# Side-chain substitutions in a minibinder against an ABC transporter ATPase

The target was a nitrate/sulfonate/bicarbonate ABC transporter ATPase.

Target sequence: MNTSLGAAAPTGAIVIDQVSKTFDRGDDVVRALVDVNLTFQEGTFVTLFGPSGCGKTTLLRILAGLEEMTAGTVSLFGETPAQAARAKNVAWVPQSAALLPWLSIRSNILLSQFVNRAADRMPAGDRKRIPEDPDKVLAELGLADFAHARPAQLSGGMRQRAAIARGFVQGAPLMLMDEPFSALDELTREAIRLRLLDVWEKNRKTVVFVTHSAPEAVLLSDKVVVMTPRPGRVHRVVDIDLPRPRSRAILESAAFIDKVREVQSILREGWEADE

Starting binder: MTNYEKFEKFLEKQAEKLKKIIKKGDNTEEVRKKLIKFSFEVFESAIIKFGLTDSQILIILMELNRYFYKKLR

This is the structural model for those sequences.
Amino acid sequence: MNTSLGAAAPTGAIVIDQVSKTFDRGDDVVRALVDVNLTFQEGTFVTLFGPSGCGKTTLLRILAGLEEMTAGTVSLFGETPAQAARAKNVAWVPQSAALLPWLSIRSNILLSQFVNRAADRMPAGDRKRIPEDPDKVLAELGLADFAHARPAQLSGGMRQRAAIARGFVQGAPLMLMDEPFSALDELTREAIRLRLLDVWEKNRKTVVFVTHSAPEAVLLSDKVVVMTPRPGRVHRVVDIDLPRPRSRAILESAAFIDKVREVQSILREGWEADE
Amino acid sequence: MTNYEKFEKFLEKQAEKLKKIIKKGDNTEEVRKKLIKFSFEVFESAIIKFGLTDSQILIILMELNRYFYKKLR
């Protein structure tokens, strides 16, 4: 018998329970997600992995409070997505850097101090956001010399690092990252991933990361959630048992290469079974 | 009209105001000051009308950036 149902609400976990999402466009119905069930603990780096259109971005936006689910429930450390978003307890890093062109990079990453100030006065719940020092985060992401630059003076890779810095500076217990490196060339992506790991290792926040890249998923994650093609379902949750901290050297290791192949194989299983 | 549709319409109107600010400016610093002021007005209006969160403000930024590059026309 499962006695956990009589226990206190799970405040140290993210619980996605029977979540479905359907879009009704009048002349057709798109089922983006069907019966998604996932649970993971505080401090876990989780990646949603799957092909384009599998609903991974839709699920991320539901967690961010940007999209309403059609069915099911979500608990983010005991809060609904809407509650967590209002409390500044979720930091969202969109695919586009979304930087205000006429502000310096430093001003851009401090955005959370200028908006939604009602949340700064709310009583703390079970989890309290702890804003980070913007200059420290910029230095960790290799942007210290560009704090006073404007977005137009940065490369695409530097703009994405600034968007990531903005997410960390907010200090939320949950970070959501939506294909943040997809528009960048491979060498730039590799360097940014390694910097992201360095920053994350110092404050192991809970992360939900979306990608279609198996090497990216394996490098970054403790768990990889392999999604089926639309309608998106959880096919498998893969534990990534590679040791941390992970450095450039791991990329050439047999263990890393074998895990990437395993994750790719599991993706193909989900596609073939769905046929 | 859904809140998302109202929000999208709001963004389109702000993009048109942005375009006018860029056309009226005679020098880079004057335009920059007007854009900073405009940005605070957009955020304040969005908070009042929609009760926006930090993530929803990022959506505003994405949409304004899209219209920003149309200033060349």

However plausible, the structures and binding effects described here were computed, and none was measured.

## Step 1. Position 53

Binder threonine 53, a loop residue resting against the target's Ala85 and Arg86, was changed to isoleucine. The variant ranked lower, and the starting design remained the template. No reliable binding arrangement emerged, so the cause was uncertain, although a larger side chain lacking a hydroxyl may have suited the loop poorly.

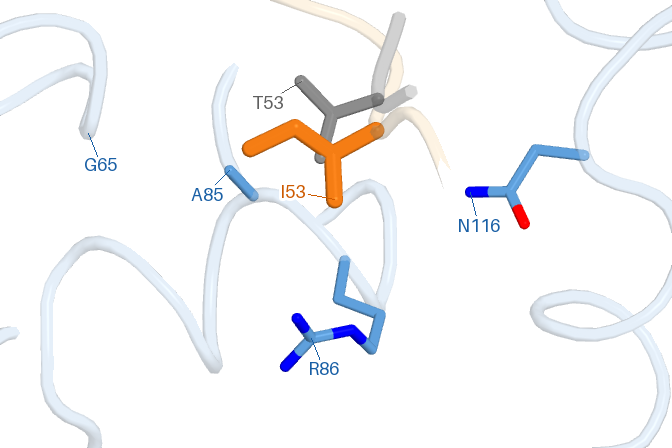
Threonine 53 to isoleucine near target Ala85 and Arg86, with the old side chain gray, the new one orange and target residues blue. Each close-up shows one of several predicted models, with close polar atoms joined by dashes; a bond that most other predictions lack is treated as absent in the text.

## Step 2. Positions 54 and 57

Aspartate 54 was changed to glutamate and isoleucine 57 to arginine. The aspartate had touched target Lys88 and hydrogen-bonded to Asn116, while the isoleucine lay against target Val115. This design ranked far worse and was dropped. It could not be placed with confidence. A charge beside the nonpolar Val115 was a plausible liability, but neither substitution was tested alone.

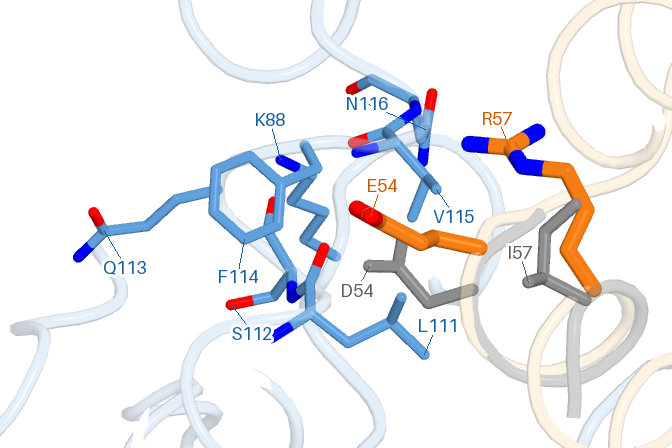
Aspartate 54 to glutamate and isoleucine 57 to arginine, laid onto the earlier pose near target Lys88, Val115 and Asn116.

## Step 3. Positions 43 and 55

Phenylalanine 43, which touched target Leu111 and Val115, became valine. Serine 55, against target Leu66 and Trp92, became asparagine. The result was expected to be a stronger binder and became the template.

Val43 met target Leu100 and Trp102 instead, while Asn55 kept the serine's neighbors and added a hydrogen bond to the backbone of target Ala64. Binder Phe40 reached target Trp102 as Leu18 and Leu35 lost contacts with it, and binder Arg32 no longer sat near the like-charged target Arg150. The new bond, the repacking or the eased repulsion could each have helped.

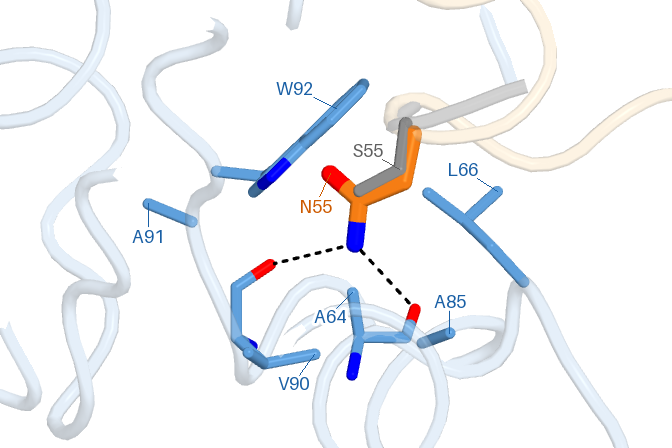
Serine 55 to asparagine beside target Ala64, Leu66, Val90 and Trp92.

## Step 4. Positions 40, 58 and 59

Three substitutions came together: phenylalanine 40 to leucine, leucine 58 to valine and isoleucine 59 to phenylalanine. On the target, Phe40 had touched Trp102, Leu58 had met Trp92 and Arg166, and Ile59 had covered Leu66 and Trp92. The ranking was essentially unchanged, and the template stayed.

Leu40 lost its contact, Val58 added target Pro94, Phe59 kept the same partners, and binder Asn55 bonded to the Trp92 backbone. The surface around Trp92 apparently accepted different hydrophobic shapes, though gains and losses may have cancelled.

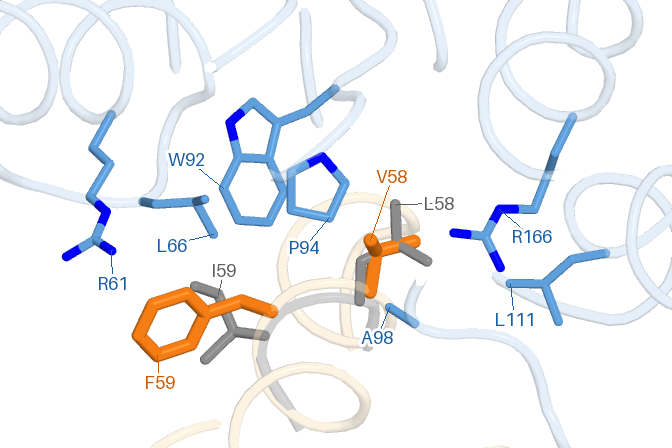
Leucine 58 to valine and isoleucine 59 to phenylalanine around target Leu66, Trp92 and Pro94.

## Step 5. Position 52

Leucine 52, a loop residue that only grazed target Asn116, was shortened to alanine. This design ranked far higher and took over as the template.

Ala52 itself only brushed target Arg86 and Asn116, but binder Tyr4, in the first helix, now lay along target Gly65, Leu66 and Glu67. Removing bulk from the loop may have let the binder settle differently, since the local contacts did not explain the gain.

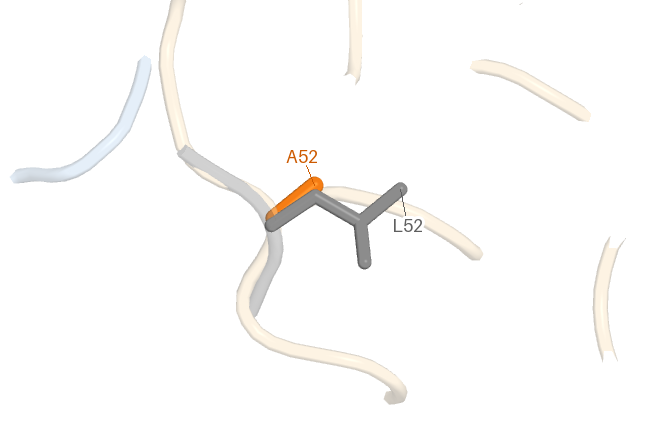
Leucine 52 to alanine, with no target residue close enough to be drawn.

## Step 6. Position 61

Leucine 61, lying against target Ala98 and Leu100, was replaced by methionine. The variant ranked about level with the template and was not kept. Methionine touched the same residues, suggesting that a flexible nonpolar chain of similar size could do the same job.

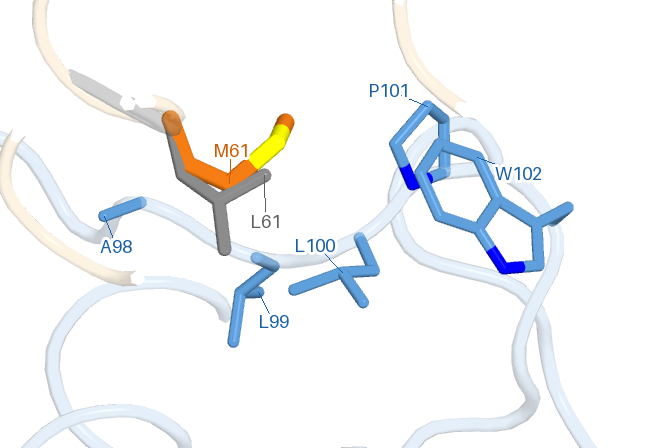
Leucine 61 to methionine next to target Ala98 and Leu100.

## Step 7. Position 40

Phenylalanine 40, in contact with target Trp102, was changed to glycine. The ranking hardly moved, and the template was retained. Glycine made only a glancing contact with the tryptophan, so the aromatic ring had probably contributed little.

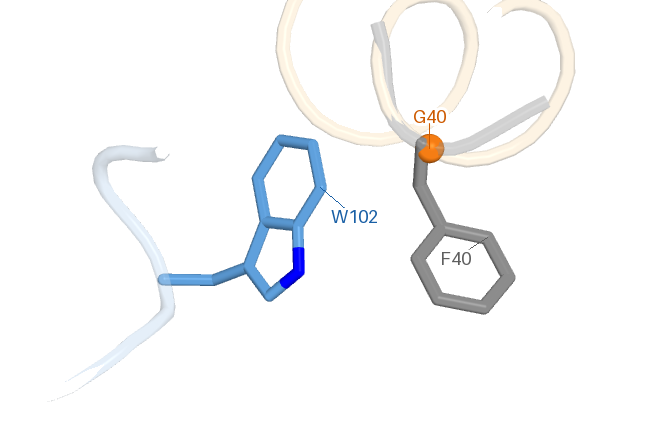
Phenylalanine 40 to glycine near target Trp102.

## Step 8. Positions 55 and 68

Asparagine 55 became aspartate and phenylalanine 68 became lysine. In this template, Asn55 hydrogen-bonded to the backbone of target Ala64 and Val90, and Phe68 touched target Pro101. The variant was expected to be a much weaker binder and was discarded.

Asp55 stayed against target Leu66 and Trp92 without those bonds, Lys68 found no lasting partner, and binder Gly51 lost a backbone bond to target Arg86. Aspartate cannot donate hydrogen bonds as an amide does, and it brought a charge to a nonpolar patch. That was a likely cost, though inseparable from the loss of Phe68.

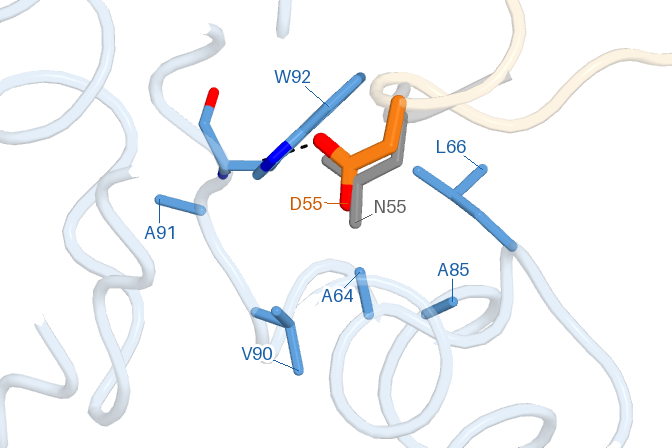
Asparagine 55 to aspartate among target Ala64, Leu66, Val90 and Trp92.

## Step 9. Positions 43, 61 and 69

The substitutions were valine 43 to asparagine, leucine 61 to phenylalanine and tyrosine 69 to glycine. Val43 had touched target Leu100 and Trp102, Leu61 had met Ala98 and Leu100, and Tyr69 had skimmed Pro151, Ala152 and Arg159. The combination ranked worse, leaving the template in place.

Phe61 extended its reach to target Leu111, but Asn43 only grazed Leu100 and Gly69 had no stable contact. A polar group facing a hydrophobic surface, or a glycine loosening the helix, may have outweighed the added packing.

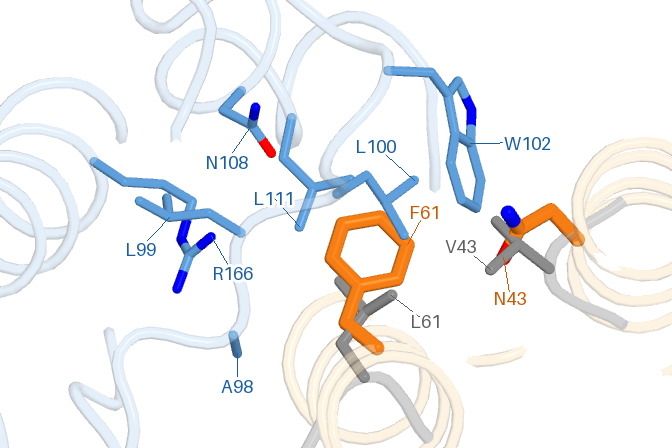
Leucine 61 to phenylalanine and valine 43 to asparagine near target Leu100, Trp102 and Leu111.

## Step 10. Positions 40, 54 and 65

Phenylalanine 40 was changed to methionine, aspartate 54 to proline and asparagine 65 to lysine. Phe40 had rested on target Trp102, and Asn65 had brushed Ala98 and Leu99. Asp54 had touched target Lys88, Ser112 and Val115 and bonded to Asn116. The design ranked better, and all three substitutions entered the template.

Met40 still met Trp102, Lys65 skimmed target Ser96, and Pro54 kept the packing without the hydrogen bond. Binder Ile57 gained target Leu111, while Leu58 gained Pro94 and Ala98. Proline often suits the start of a helix and may have seated the third helix more snugly, but its share was not isolated.

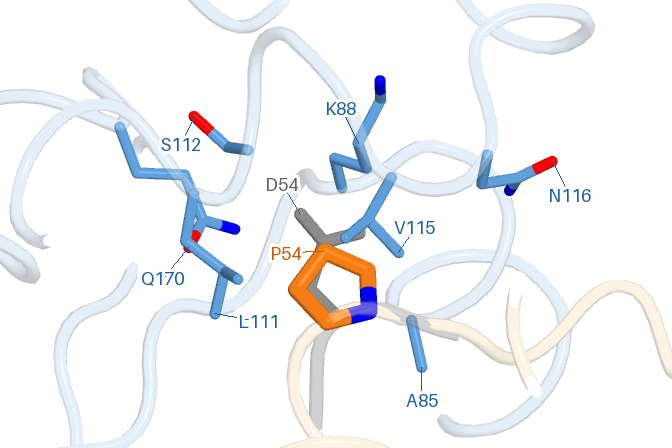
Aspartate 54 to proline beside target Lys88, Ser112, Val115 and Asn116.

## Step 11. Position 58

Leucine 58, now surrounded by target Trp92, Pro94, Ala98, Leu111 and Arg166, was changed to valine. The two designs ranked about equally, and leucine stayed. Valine kept only Trp92 and Pro94, which suggested that nonpolar contact there mattered more than the longer reach.

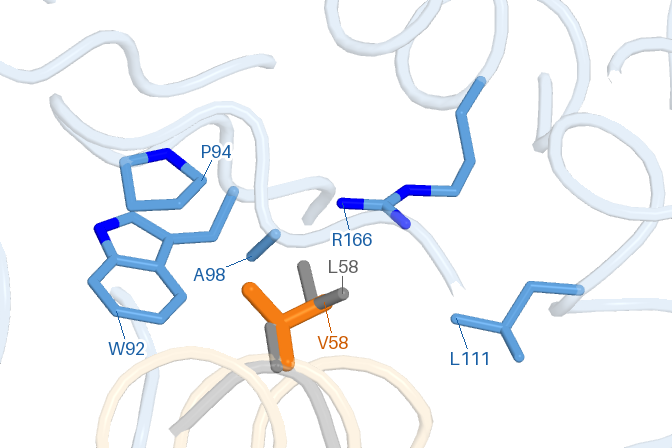
Leucine 58 to valine amid target Trp92, Pro94, Ala98, Leu111 and Arg166.

## Step 12. Positions 4, 24 and 56

Tyrosine 4 became leucine, lysine 24 serine and glutamine 56 aspartate. Tyr4 had stretched along the target from Gly65 to Glu68, Lys24 had no regular partner, and Gln56 had grazed target Leu66. The variant ranked far lower and was set aside.

Leu4 no longer held the target loop, while Ser24 remained uninvolved and Asp56 marginal. Binder Thr53 also lost target Ala85, and Asn55 its bond to target Val90. Losing the tyrosine's broad ring was a plausible cause, although the new negative charge could have contributed.

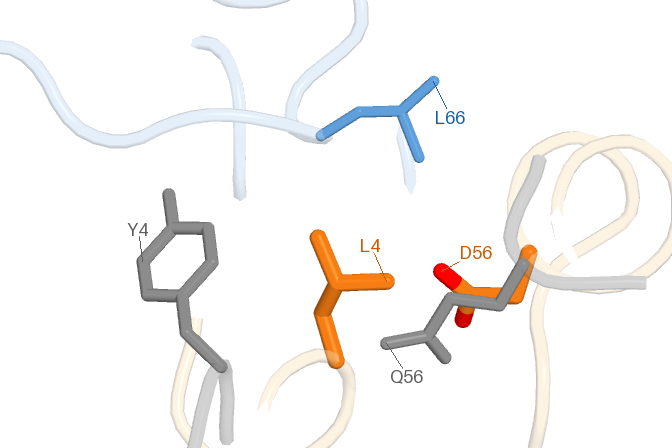
Tyrosine 4 to leucine and glutamine 56 to aspartate near target Leu66, with the old binder laid onto the new pose.

## Step 13. Position 47

Isoleucine 47, against target Phe114 and Val115, was replaced by proline. A weaker binder was predicted, so the template stood. Pro47 kept Val115 but lost Phe114, and small contact gains at binder Leu61 and Met62 did not compensate. Proline lacks a backbone amide hydrogen and probably also strained the second helix.

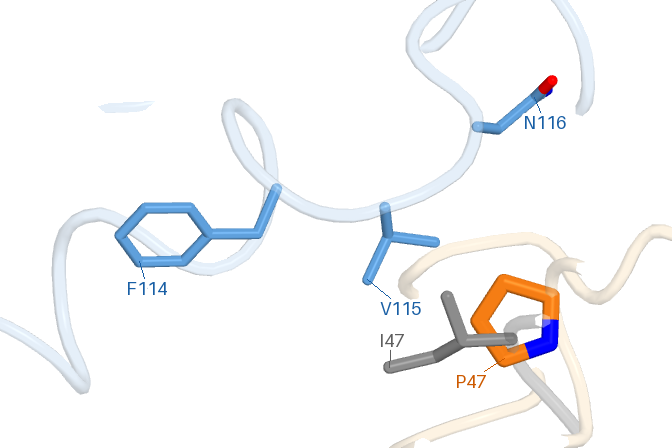
Isoleucine 47 to proline beside target Phe114 and Val115.

## Step 14. Positions 40, 52 and 59

Methionine 40 was changed to isoleucine, alanine 52 to threonine and isoleucine 59 to asparagine. On the target, Met40 had touched Trp102, Ala52 had skimmed Val115 and Asn116, and Ile59 had covered Leu66 and Trp92. This combination ranked much worse and was not adopted.

Ile40 and Thr52 kept their predecessors' contacts. Asn59 bonded to target Arg61 but left Trp92, while binder Ile47 lost target Val115 and Leu58 lost Pro94. The hydrogen bond may have been a poor trade for hydrophobic cover, and renewed bulk at position 52 may also have hurt.

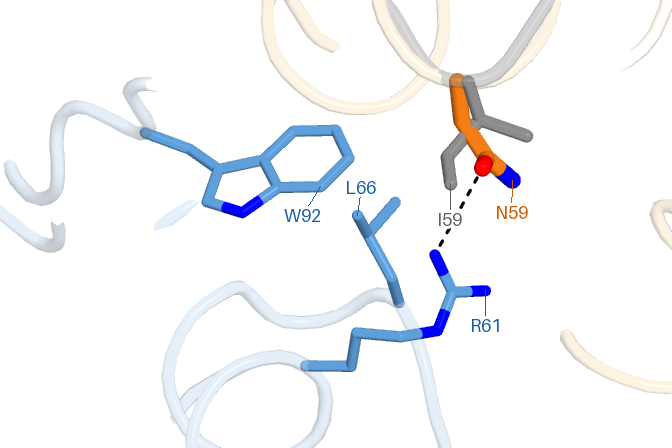
Isoleucine 59 to asparagine near target Arg61, Leu66 and Trp92.

## Step 15. Position 53

Threonine 53, touching target Ala85, was changed to serine. The ranking showed no real difference, and threonine was retained. Serine preserved the contact. Set beside the earlier isoleucine, this suggested that a small, hydroxyl-bearing residue suited the loop.

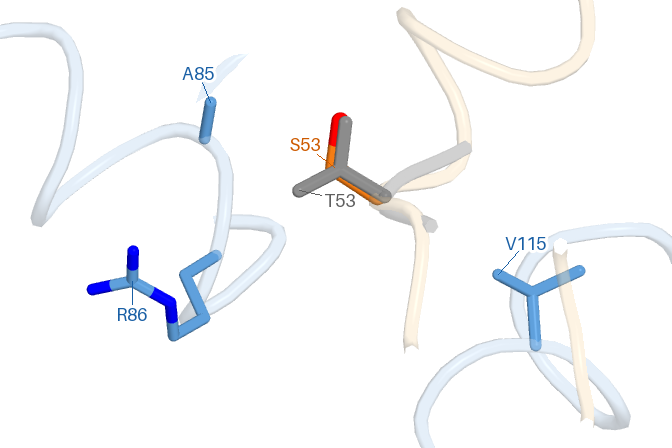
Threonine 53 to serine near target Ala85 and Arg86.

## Step 16. Positions 39, 55 and 58

Serine 39 became methionine, asparagine 55 arginine and leucine 58 lysine. Ser39 had touched target Trp102, Asn55 had bonded to the target backbone at Ala64 and Val90, and Leu58 had sat among Trp92 and its neighbors. The design ranked far below the template and was dropped.

Its position on the target could not be modelled reliably. Long, positive side chains probably suited the largely nonpolar center badly, particularly with target Arg166 nearby, but no single substitution could be blamed.

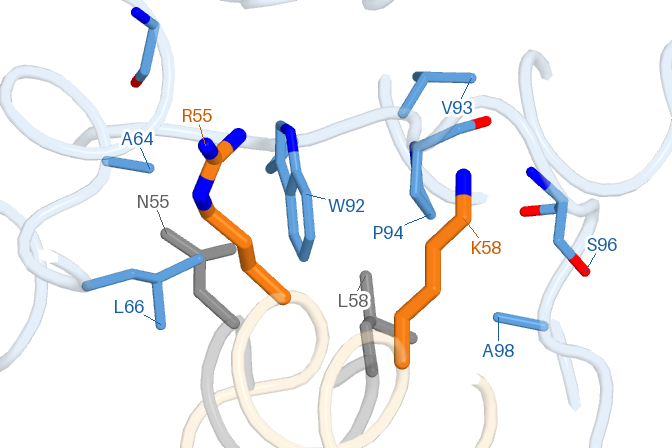
Asparagine 55 to arginine and leucine 58 to lysine, laid onto the earlier pose near target Ala64, Leu66, Trp92 and Pro94.

## Step 17. Positions 18 and 38

Leucine 18 was changed to valine and phenylalanine 38 to methionine. Neither had a persistent target contact in the template. The variant was expected to be a far weaker binder and was not kept.

The new residues also stayed clear of the target, yet binder Tyr4 lost target Gly65, Leu66 and Glu67. The smaller side chains may have disturbed the binder's own packing and displaced its first helix.

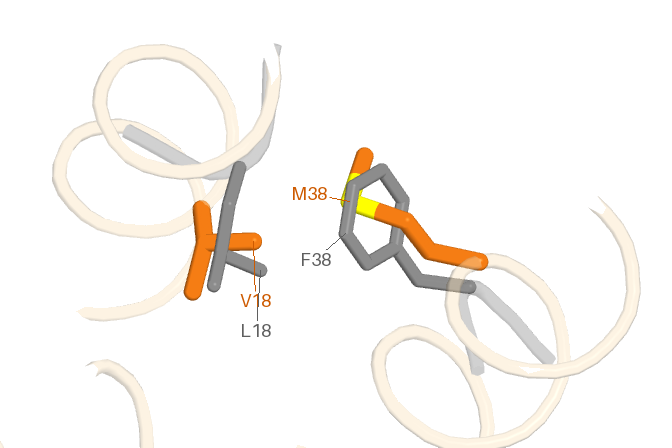
Leucine 18 to valine and phenylalanine 38 to methionine, with the old binder laid onto the new pose and no target residue close enough to be drawn.

## The final design

The best design was the template from step 10, which ranked far higher than the start and had a confidently predicted interface. It carried Met40, Val43, Ala52, Pro54, Asn55 and Lys65.

Final sequence: MTNYEKFEKFLEKQAEKLKKIIKKGDNTEEVRKKLIKFSMEVVESAIIKFGATPNQILIILMELKRYFYKKLR

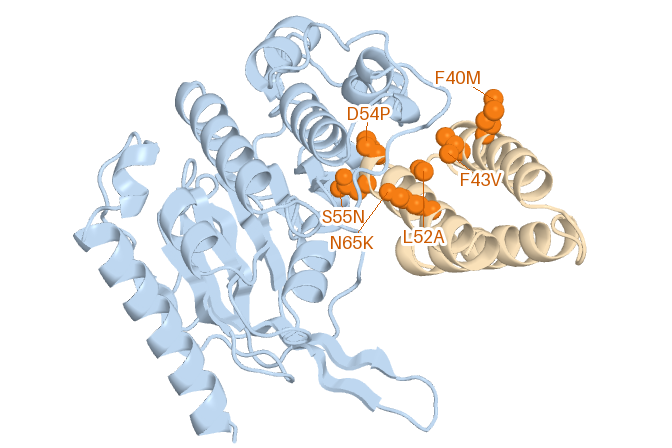
The final complex, with the target pale blue, the binder pale orange and side chains that differ from the start as orange spheres.

## What the target wants from a binder

The predictions favored a mostly hydrophobic third helix, with binder Leu58, Ile59 and Met62 around target Trp92, Ile57 against Leu111 and Val115, and Leu61 against Ala98 and Leu100. Valine served equally at position 58, as did methionine at 61. At the head of this helix, the preferred design paired Pro54 with Asn55, whose neutral amide bonded to the target backbone.

On the flanks, the predictions favored binder Tyr4 along target Gly65 to Glu68, Ile47 against Phe114 and Val115, and a small nonpolar residue at 43 near Trp102. The binder's loop did best with alanine at 52 and threonine or serine at 53, while position 40 was permissive.

Features to avoid, mostly inferred from combined substitutions, were charges at binder positions 55, 57 and 58, polar residues at 43 and 59, bulk at 52 and 53, and proline at 47. The predictions also favored keeping Leu18 and Phe38, which appeared to support the interface without touching the target.